# A nanobody against the Fe-S cluster protector protein of a Chloroflexota bacterium

The nanobody covered a surface of the Fe-S cluster protector protein made of short strands, a neighbouring loop and helical turn, and a flexible-looking stretch near the C terminus. The strands offered backbone groups for hydrogen bonding beside a few aliphatic side chains.

Target sequence: MGGGVRSEGPAVSVCSPAASDMSSIVCVRCGRIAEPMSEPPTGGPLGRQVQASVCPDCWAEWREVSGRVIAHYGLNMGNPDHRHQLRELMKEFLNLASGHQDQAGQ

Starting nanobody: EVQLVESGGGLVQAGESLRLSCAASGSTSRFYNMGWYRQPPGKQREGVAAINSRDITNYAESVKGRFAISKANAKNTVYLQMNSLRPEDTAVYYCKVLDEFGEYWGQGTQVTVSS

Nanobody residues are numbered sequentially, not by an antibody scheme. Every structure and binding outcome here was computed, and none was measured.

The nanobody's framework supplied much of the starting interface. Gln44, Arg45 and Gly47 hydrogen-bonded along target Ser20 to Ser24, while Tyr37 lay against target Ile25 and Val26. In CDR2, Ala50 met target Val26, and Asn58 met target Gly31 and Arg32. At the CDR3 end, Leu98, Glu103 and framework Trp105 engaged target Val28, Ser16 and Pro17, respectively.

Each step mutated the nanobody and was compared with the parent, the best design up to that point. A variant replaced the parent only if it came out ahead.

## Step 1

Asn58Thr/Tyr59Arg gave a large predicted loss. Asn58 had hydrogen-bonded to the backbone of target Gly31 and rested against Gly31 and Arg32, whereas Tyr59 only grazed target Ile33. The variant could not be placed reliably. Threonine's shorter reach may have broken the bond, but the two mutations were not separated.

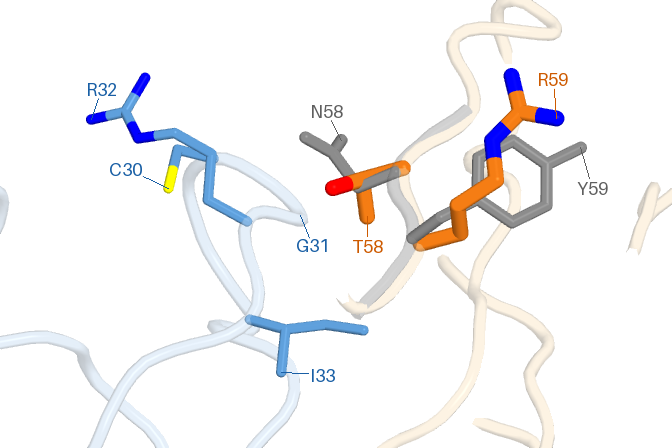
Asn58Thr/Tyr59Arg overlaid on the parent's pose near target Gly31, Arg32 and Ile33, with old side chains gray, new ones orange and target residues blue. Here and below, any dashes link polar atoms that lie close in one sampled model; some don't hold up in repeat predictions, and the text doesn't count them.

## Step 2

Leu98Lys/Phe101Tyr was a much poorer predicted binder, with no dependable binding mode. In the parent, Leu98 lay against target Val28, and Phe101 brushed target Ala97 and His100. A charge beside a valine was a plausible cost, although lysine was never tested alone.

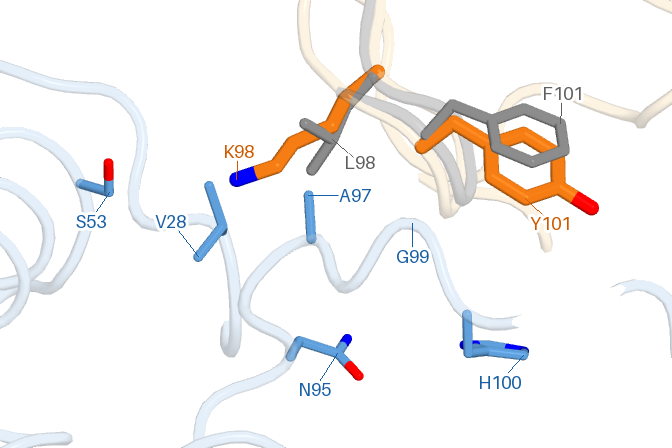
Leu98Lys/Phe101Tyr overlaid on the parent's pose near target Val28, Ala97 and His100.

## Step 3

With Asn58Trp, the modelled interaction got much weaker and its geometry became uncertain. This single mutation showed that position 58 mattered. A bulky indole probably could not reproduce the fit of the small amide against target Gly31 and Arg32.

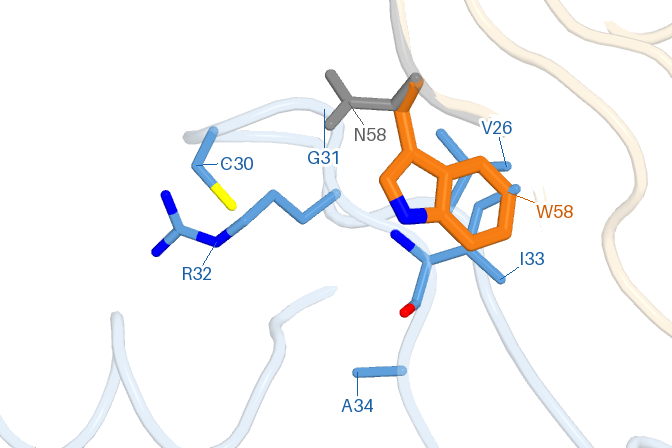
Asn58Trp overlaid on the parent's pose near target Val26, Gly31, Arg32 and Ile33.

## Step 4

Tyr32Phe/Asn58Asp came out far behind in the prediction, and no trustworthy pose emerged. Tyr32 had made only glancing contact with target Asn95. Aspartate has asparagine's shape but cannot donate a hydrogen bond, so losing the link to the target Gly31 backbone was the likelier cause.

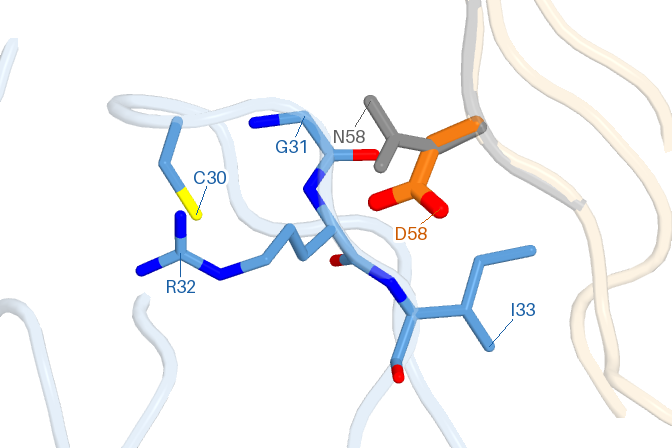
Asn58Asp overlaid on the parent's pose near target Cys30 to Ile33.

## Step 5

Tyr59Trp/Leu98Val brought a large predicted loss and left the docking unresolved. Valine shortened the side chain that had reached target Val28, while tryptophan added bulk near target Ile33. Either could have been responsible.

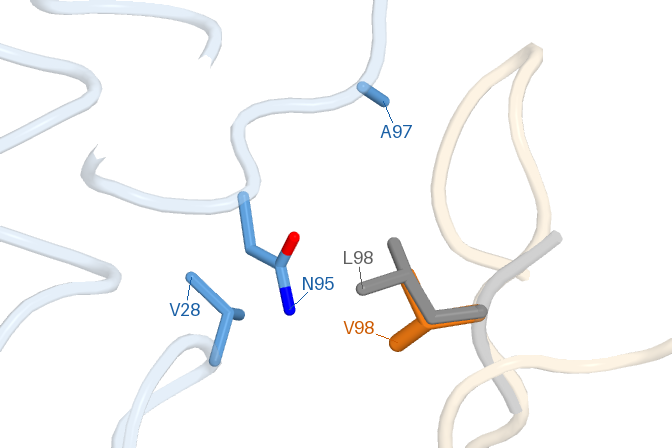
Leu98Val overlaid on the parent's pose near target Val28, Asn95 and Ala97.

## Step 6

Tyr32Asn/Tyr59Ile/Phe101His/Gly102Met made the modelled interaction far weaker. The original residues had only skimmed target Asn95, Ile33, Ala97 and His100, yet the variant had no reliable placement. Such light contacts did not explain the result.

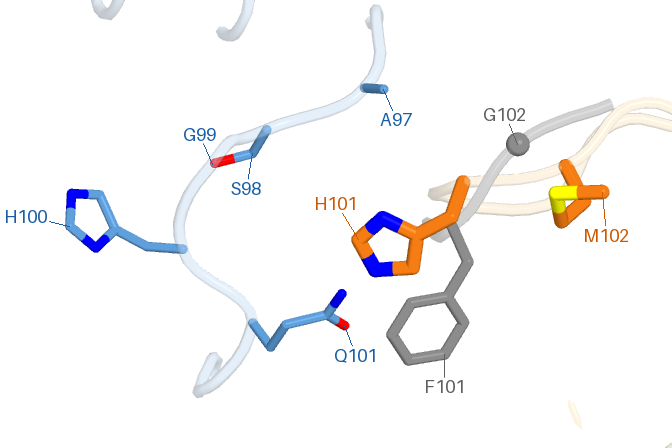
Phe101His/Gly102Met near target Ala97 to Gln101.

## Step 7

Phe101Gln gave a predicted gain and became the parent. Like phenylalanine, glutamine lightly touched target Ala97 and His100, and it also approached Gly99. A polar side chain may have suited this edge, but the contacts changed too little to establish why.

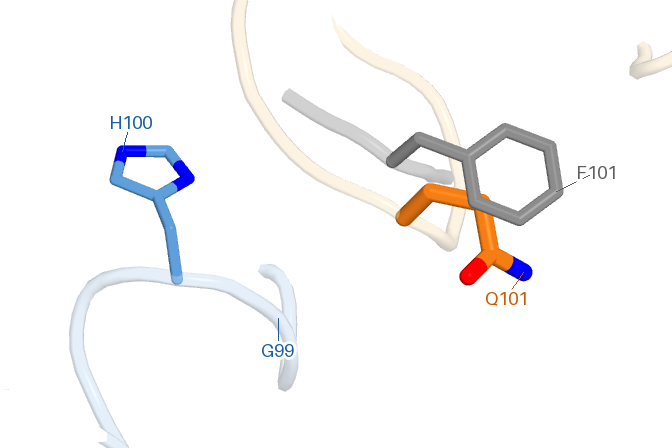
Phe101Gln near target Gly99 and His100.

## Step 8

Lys96Tyr/Gly102Val was a poorer predicted binder. Tyr96 grazed target Val28 as lysine had, and Val102 lost glycine's light contact with target Ala97. Nanobody Gln101 gained contacts with target Asn95 and Leu96, including a hydrogen bond to Asn95. However, Tyr37 left target Met22, and Gly47 lost its backbone pairing with target Ser24. These framework losses may have outweighed the gains in the loop.

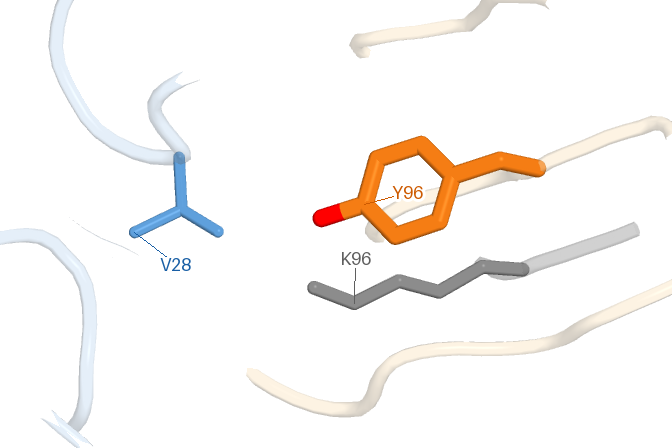
Lys96Tyr near target Val28.

## Step 9

Asn58Gly/Gln101Tyr fell far behind in the prediction. The nanobody adopted a different pose, in which Gly58 merely brushed target Val26 and Ile33, and the backbone of Tyr101 hydrogen-bonded to target Arg48. Removing the side chain at 58 may have released the hold on target Gly31 and Arg32.

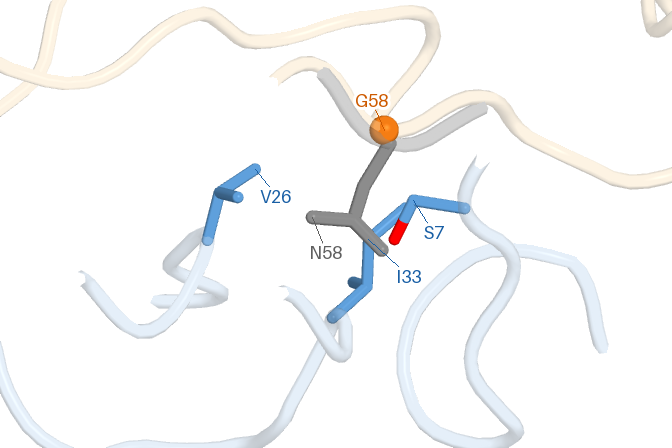
Asn58Gly near target Ser7, Val26 and Ile33, with the parent overlaid on the new pose.

## Step 10

Gln101Tyr alone left predicted binding about level, so the parent was kept. The pose shifted, Tyr101 found no lasting contact, and nanobody Trp105 moved off target Val14. Since tyrosine was tolerated by itself, the loss in step 9 pointed to Asn58Gly.

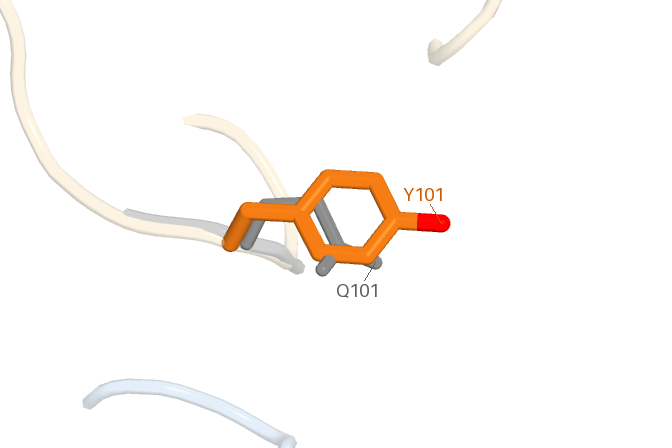
Gln101Tyr, with no target residue close enough to be drawn.

## Step 11

Asn33Ser/Lys96Ser produced a large predicted loss. Asn33 had hydrogen-bonded to the backbone of target Val28, and Lys96 had skimmed the same residue. Neither serine kept a steady contact, probably for lack of reach. Nanobody Glu103 also lost its hydrogen bond to target Ser16, and Trp105 left target Val14.

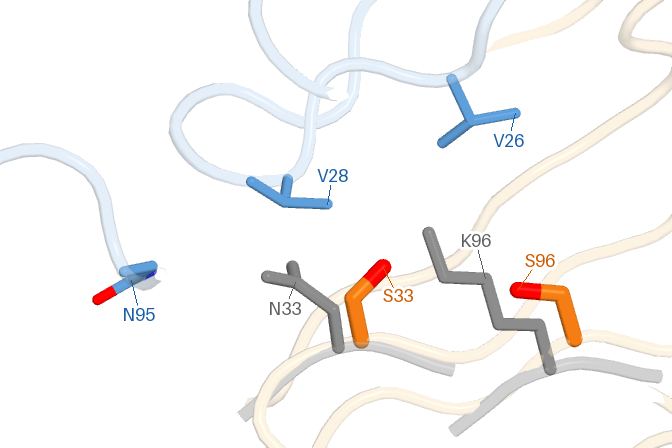
Asn33Ser/Lys96Ser near target Val26, Val28 and Asn95.

## Step 12

Leu98Asn/Glu100Arg came out ahead in the prediction and was carried forward. Asn98 touched target Val28 more lightly than leucine had, and Arg100 remained loosely beside target Ala97 and Ser98. Elsewhere, nanobody Tyr32 gained a hydrogen bond to the backbone of target Asn95, while Trp105 lost contact with target Val14. The benefit may therefore have been indirect, and neither mutation could be credited alone. Leucine at 98 was evidently replaceable.

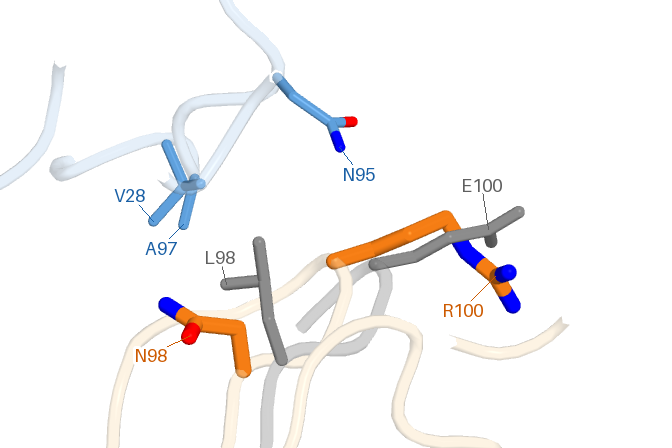
Leu98Asn/Glu100Arg near target Val28, Asn95 and Ala97.

## Step 13

Tyr104Lys made no real difference to predicted binding and was not kept. Neither side chain engaged the target steadily, which probably explained why an aromatic ring could be exchanged for a charge.

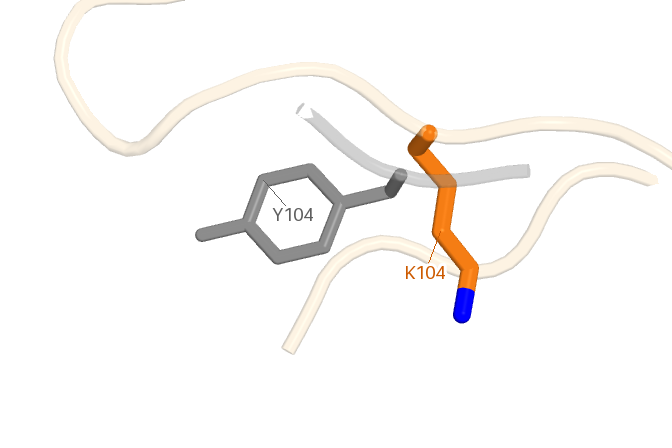
Tyr104Lys, with no target residue close enough to be drawn.

## Step 14

Asn98Leu/Arg100His/Gln101Asp/Gly102Met was a far poorer predicted binder. In a shifted pose, Leu98 settled against target Val28 and Gln49, and His100 against target Ser98 and Gly99. Asp101 grazed target Leu46, Gln49 and Lys91, while Met102 found no partner. Nanobody Tyr32 lost both its hydrogen bond and its packing with target Asn95, and the closer CDR3 contacts apparently did not compensate.

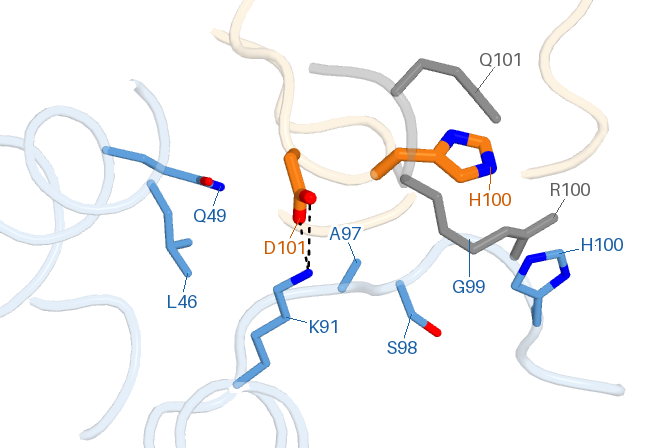
Arg100His/Gln101Asp near target Leu46, Gln49, Lys91 and Ala97 to His100, with the parent overlaid on the new pose.

## Step 15

Under Arg100Leu/Glu103Tyr, the modelled interaction got weaker. Leu100 formed a backbone pairing with target Ser98, Tyr103 hydrogen-bonded to target Gln49 and the Ala97 backbone, and Trp105 gained contact with target Met22. Against this, position 103 gave up its bond to target Ser16, and Tyr32 its bond to target Asn95. The displaced bonds may have been worth more than the new ones.

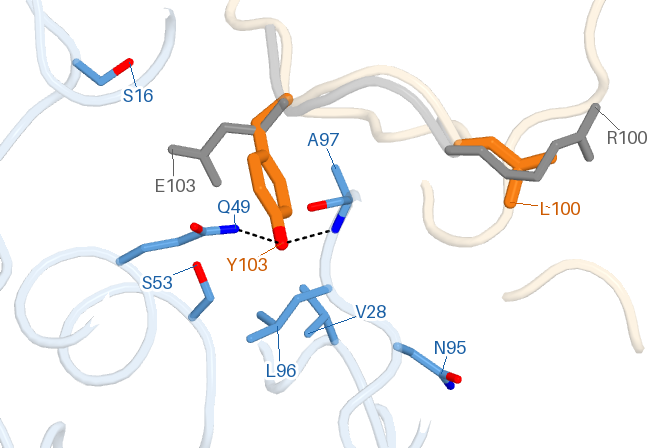
Arg100Leu/Glu103Tyr near target Ser16, Gln49, Asn95 and Ala97.

## Step 16

Asn58Asp/Tyr59Phe/Gly102Ser/Glu103Asp gave a predicted loss. Asp58 stayed against target Arg32, but hydrogen-bonded to the backbone of Ile33 instead of Gly31, consistent with a donor becoming an acceptor. The shorter Asp103 no longer bonded to target Ser16. Phe59 still grazed target Ile33, and Ser102 had no steady contact. The bonds from Tyr32 to target Asn95 and from Gly47 to target Ser24 also disappeared, leaving several possible causes.

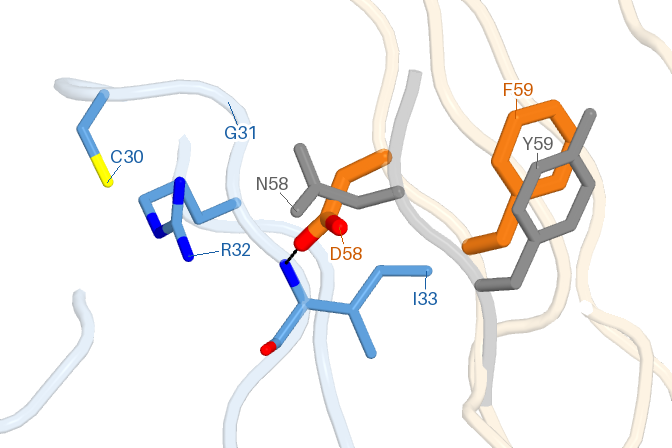
Asn58Asp/Tyr59Phe near target Cys30 to Ile33.

## Step 17

Tyr32Asp/Ala50Gly/Asp99Val/Gly102Lys came out behind in the prediction. Asp32 lost tyrosine's hold on target Asn95, and Gly50, lacking the methyl group, loosened against target Val26. Val99 lost a light contact with target Ala97, while Lys102 only brushed target Asp102. The smaller residues at 32 and 50 were the likeliest costs.

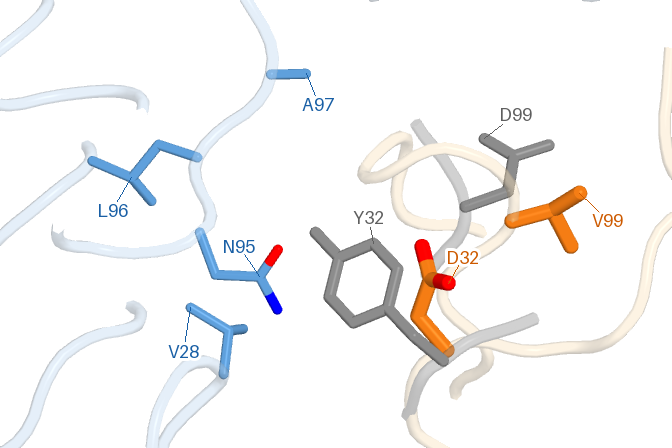
Tyr32Asp/Asp99Val near target Val28, Asn95, Leu96 and Ala97.

## Step 18

Gln101Tyr, made on the current parent, left the modelled interaction essentially unchanged and was not adopted. Tyrosine skimmed target Ala97 and Gly99, where glutamine had skimmed Ala97. As in step 10, this peripheral position accommodated either residue.

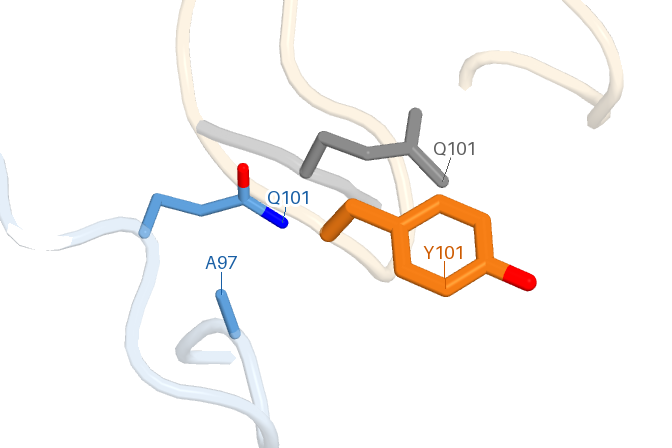
Gln101Tyr near target Ala97 and Gln101.

## Step 19

Tyr32Phe/Asn33Met/Tyr59Gln/Gln101Tyr was a better predicted binder and became the parent. Phe32 gave up the hydrogen bond to target Asn95 but lay against both Asn95 and Val28. Met33 traded asparagine's bond and packing at target Val28 for contact with Gly31. Gln59 still grazed target Ile33, and Tyr101 now rested on target His100.

Nonpolar packing seemed to have made up for the lost polar bonds. Because Gln101Tyr alone had been neutral, the gain probably required at least one of the other mutations, though none was isolated.

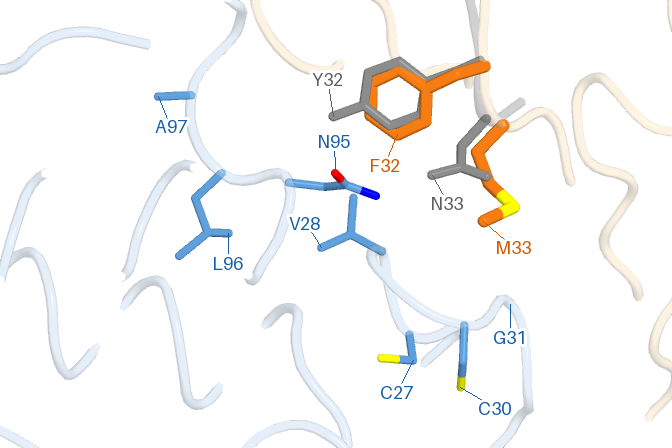
Tyr32Phe/Asn33Met near target Val28, Gly31 and Asn95.

## The resulting design

The step 19 variant was the best overall, far ahead of the start in predicted binding and with a confidently modelled interface. Relative to the start, it carried Tyr32Phe/Asn33Met/Tyr59Gln/Leu98Asn/Glu100Arg/Phe101Tyr.

Final nanobody: EVQLVESGGGLVQAGESLRLSCAASGSTSRFFMMGWYRQPPGKQREGVAAINSRDITNQAESVKGRFAISKANAKNTVYLQMNSLRPEDTAVYYCKVNDRYGEYWGQGTQVTVSS

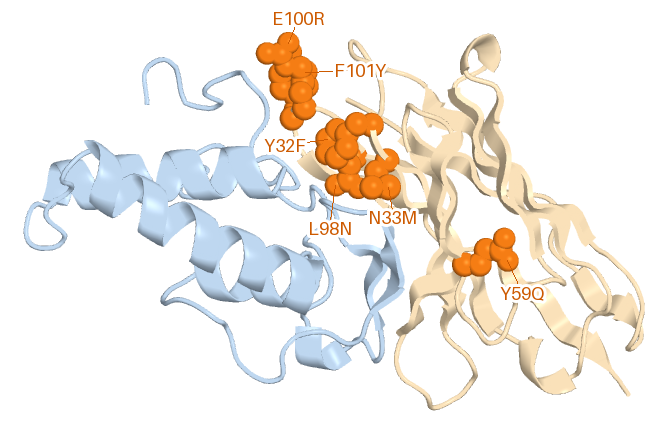
The final complex, with the target pale blue, the nanobody pale orange and side chains that differ from the start shown as orange spheres.

## What this target wants from a binder

The predictions favored keeping the framework against target Ser20 to Val26, through Tyr37, Gln44 and the backbones of Arg45 and Gly47, with Trp105 on target Pro17. These positions were never mutated, so their role was inferred from contacts.

The clearest side-chain preference was for asparagine at 58, a compact hydrogen-bond donor facing target Gly31. Every variant that replaced it was predicted to bind less well. With less certainty, the predictions favored glutamate at 103, long enough to reach target Ser16, and alanine at 50 against target Val26. They also favored an aromatic ring at 32 beside target Asn95, and a residue at 33 able to reach target Val28 or Gly31. Phenylalanine and methionine filled those roles in the best design.

Asn98 and Arg100 were favored as a pair. Position 101 accepted glutamine or tyrosine, and position 104 tyrosine or lysine. Every variant that replaced Lys96 or Gly102 fell behind in the prediction, though always alongside other mutations.

The changes to avoid, according to the predictions, were replacing Asn58, shortening the side chains at 32, 33, 50 or 103, and adding CDR3 contacts at the expense of those with target Ser16, Ser24 or Asn95.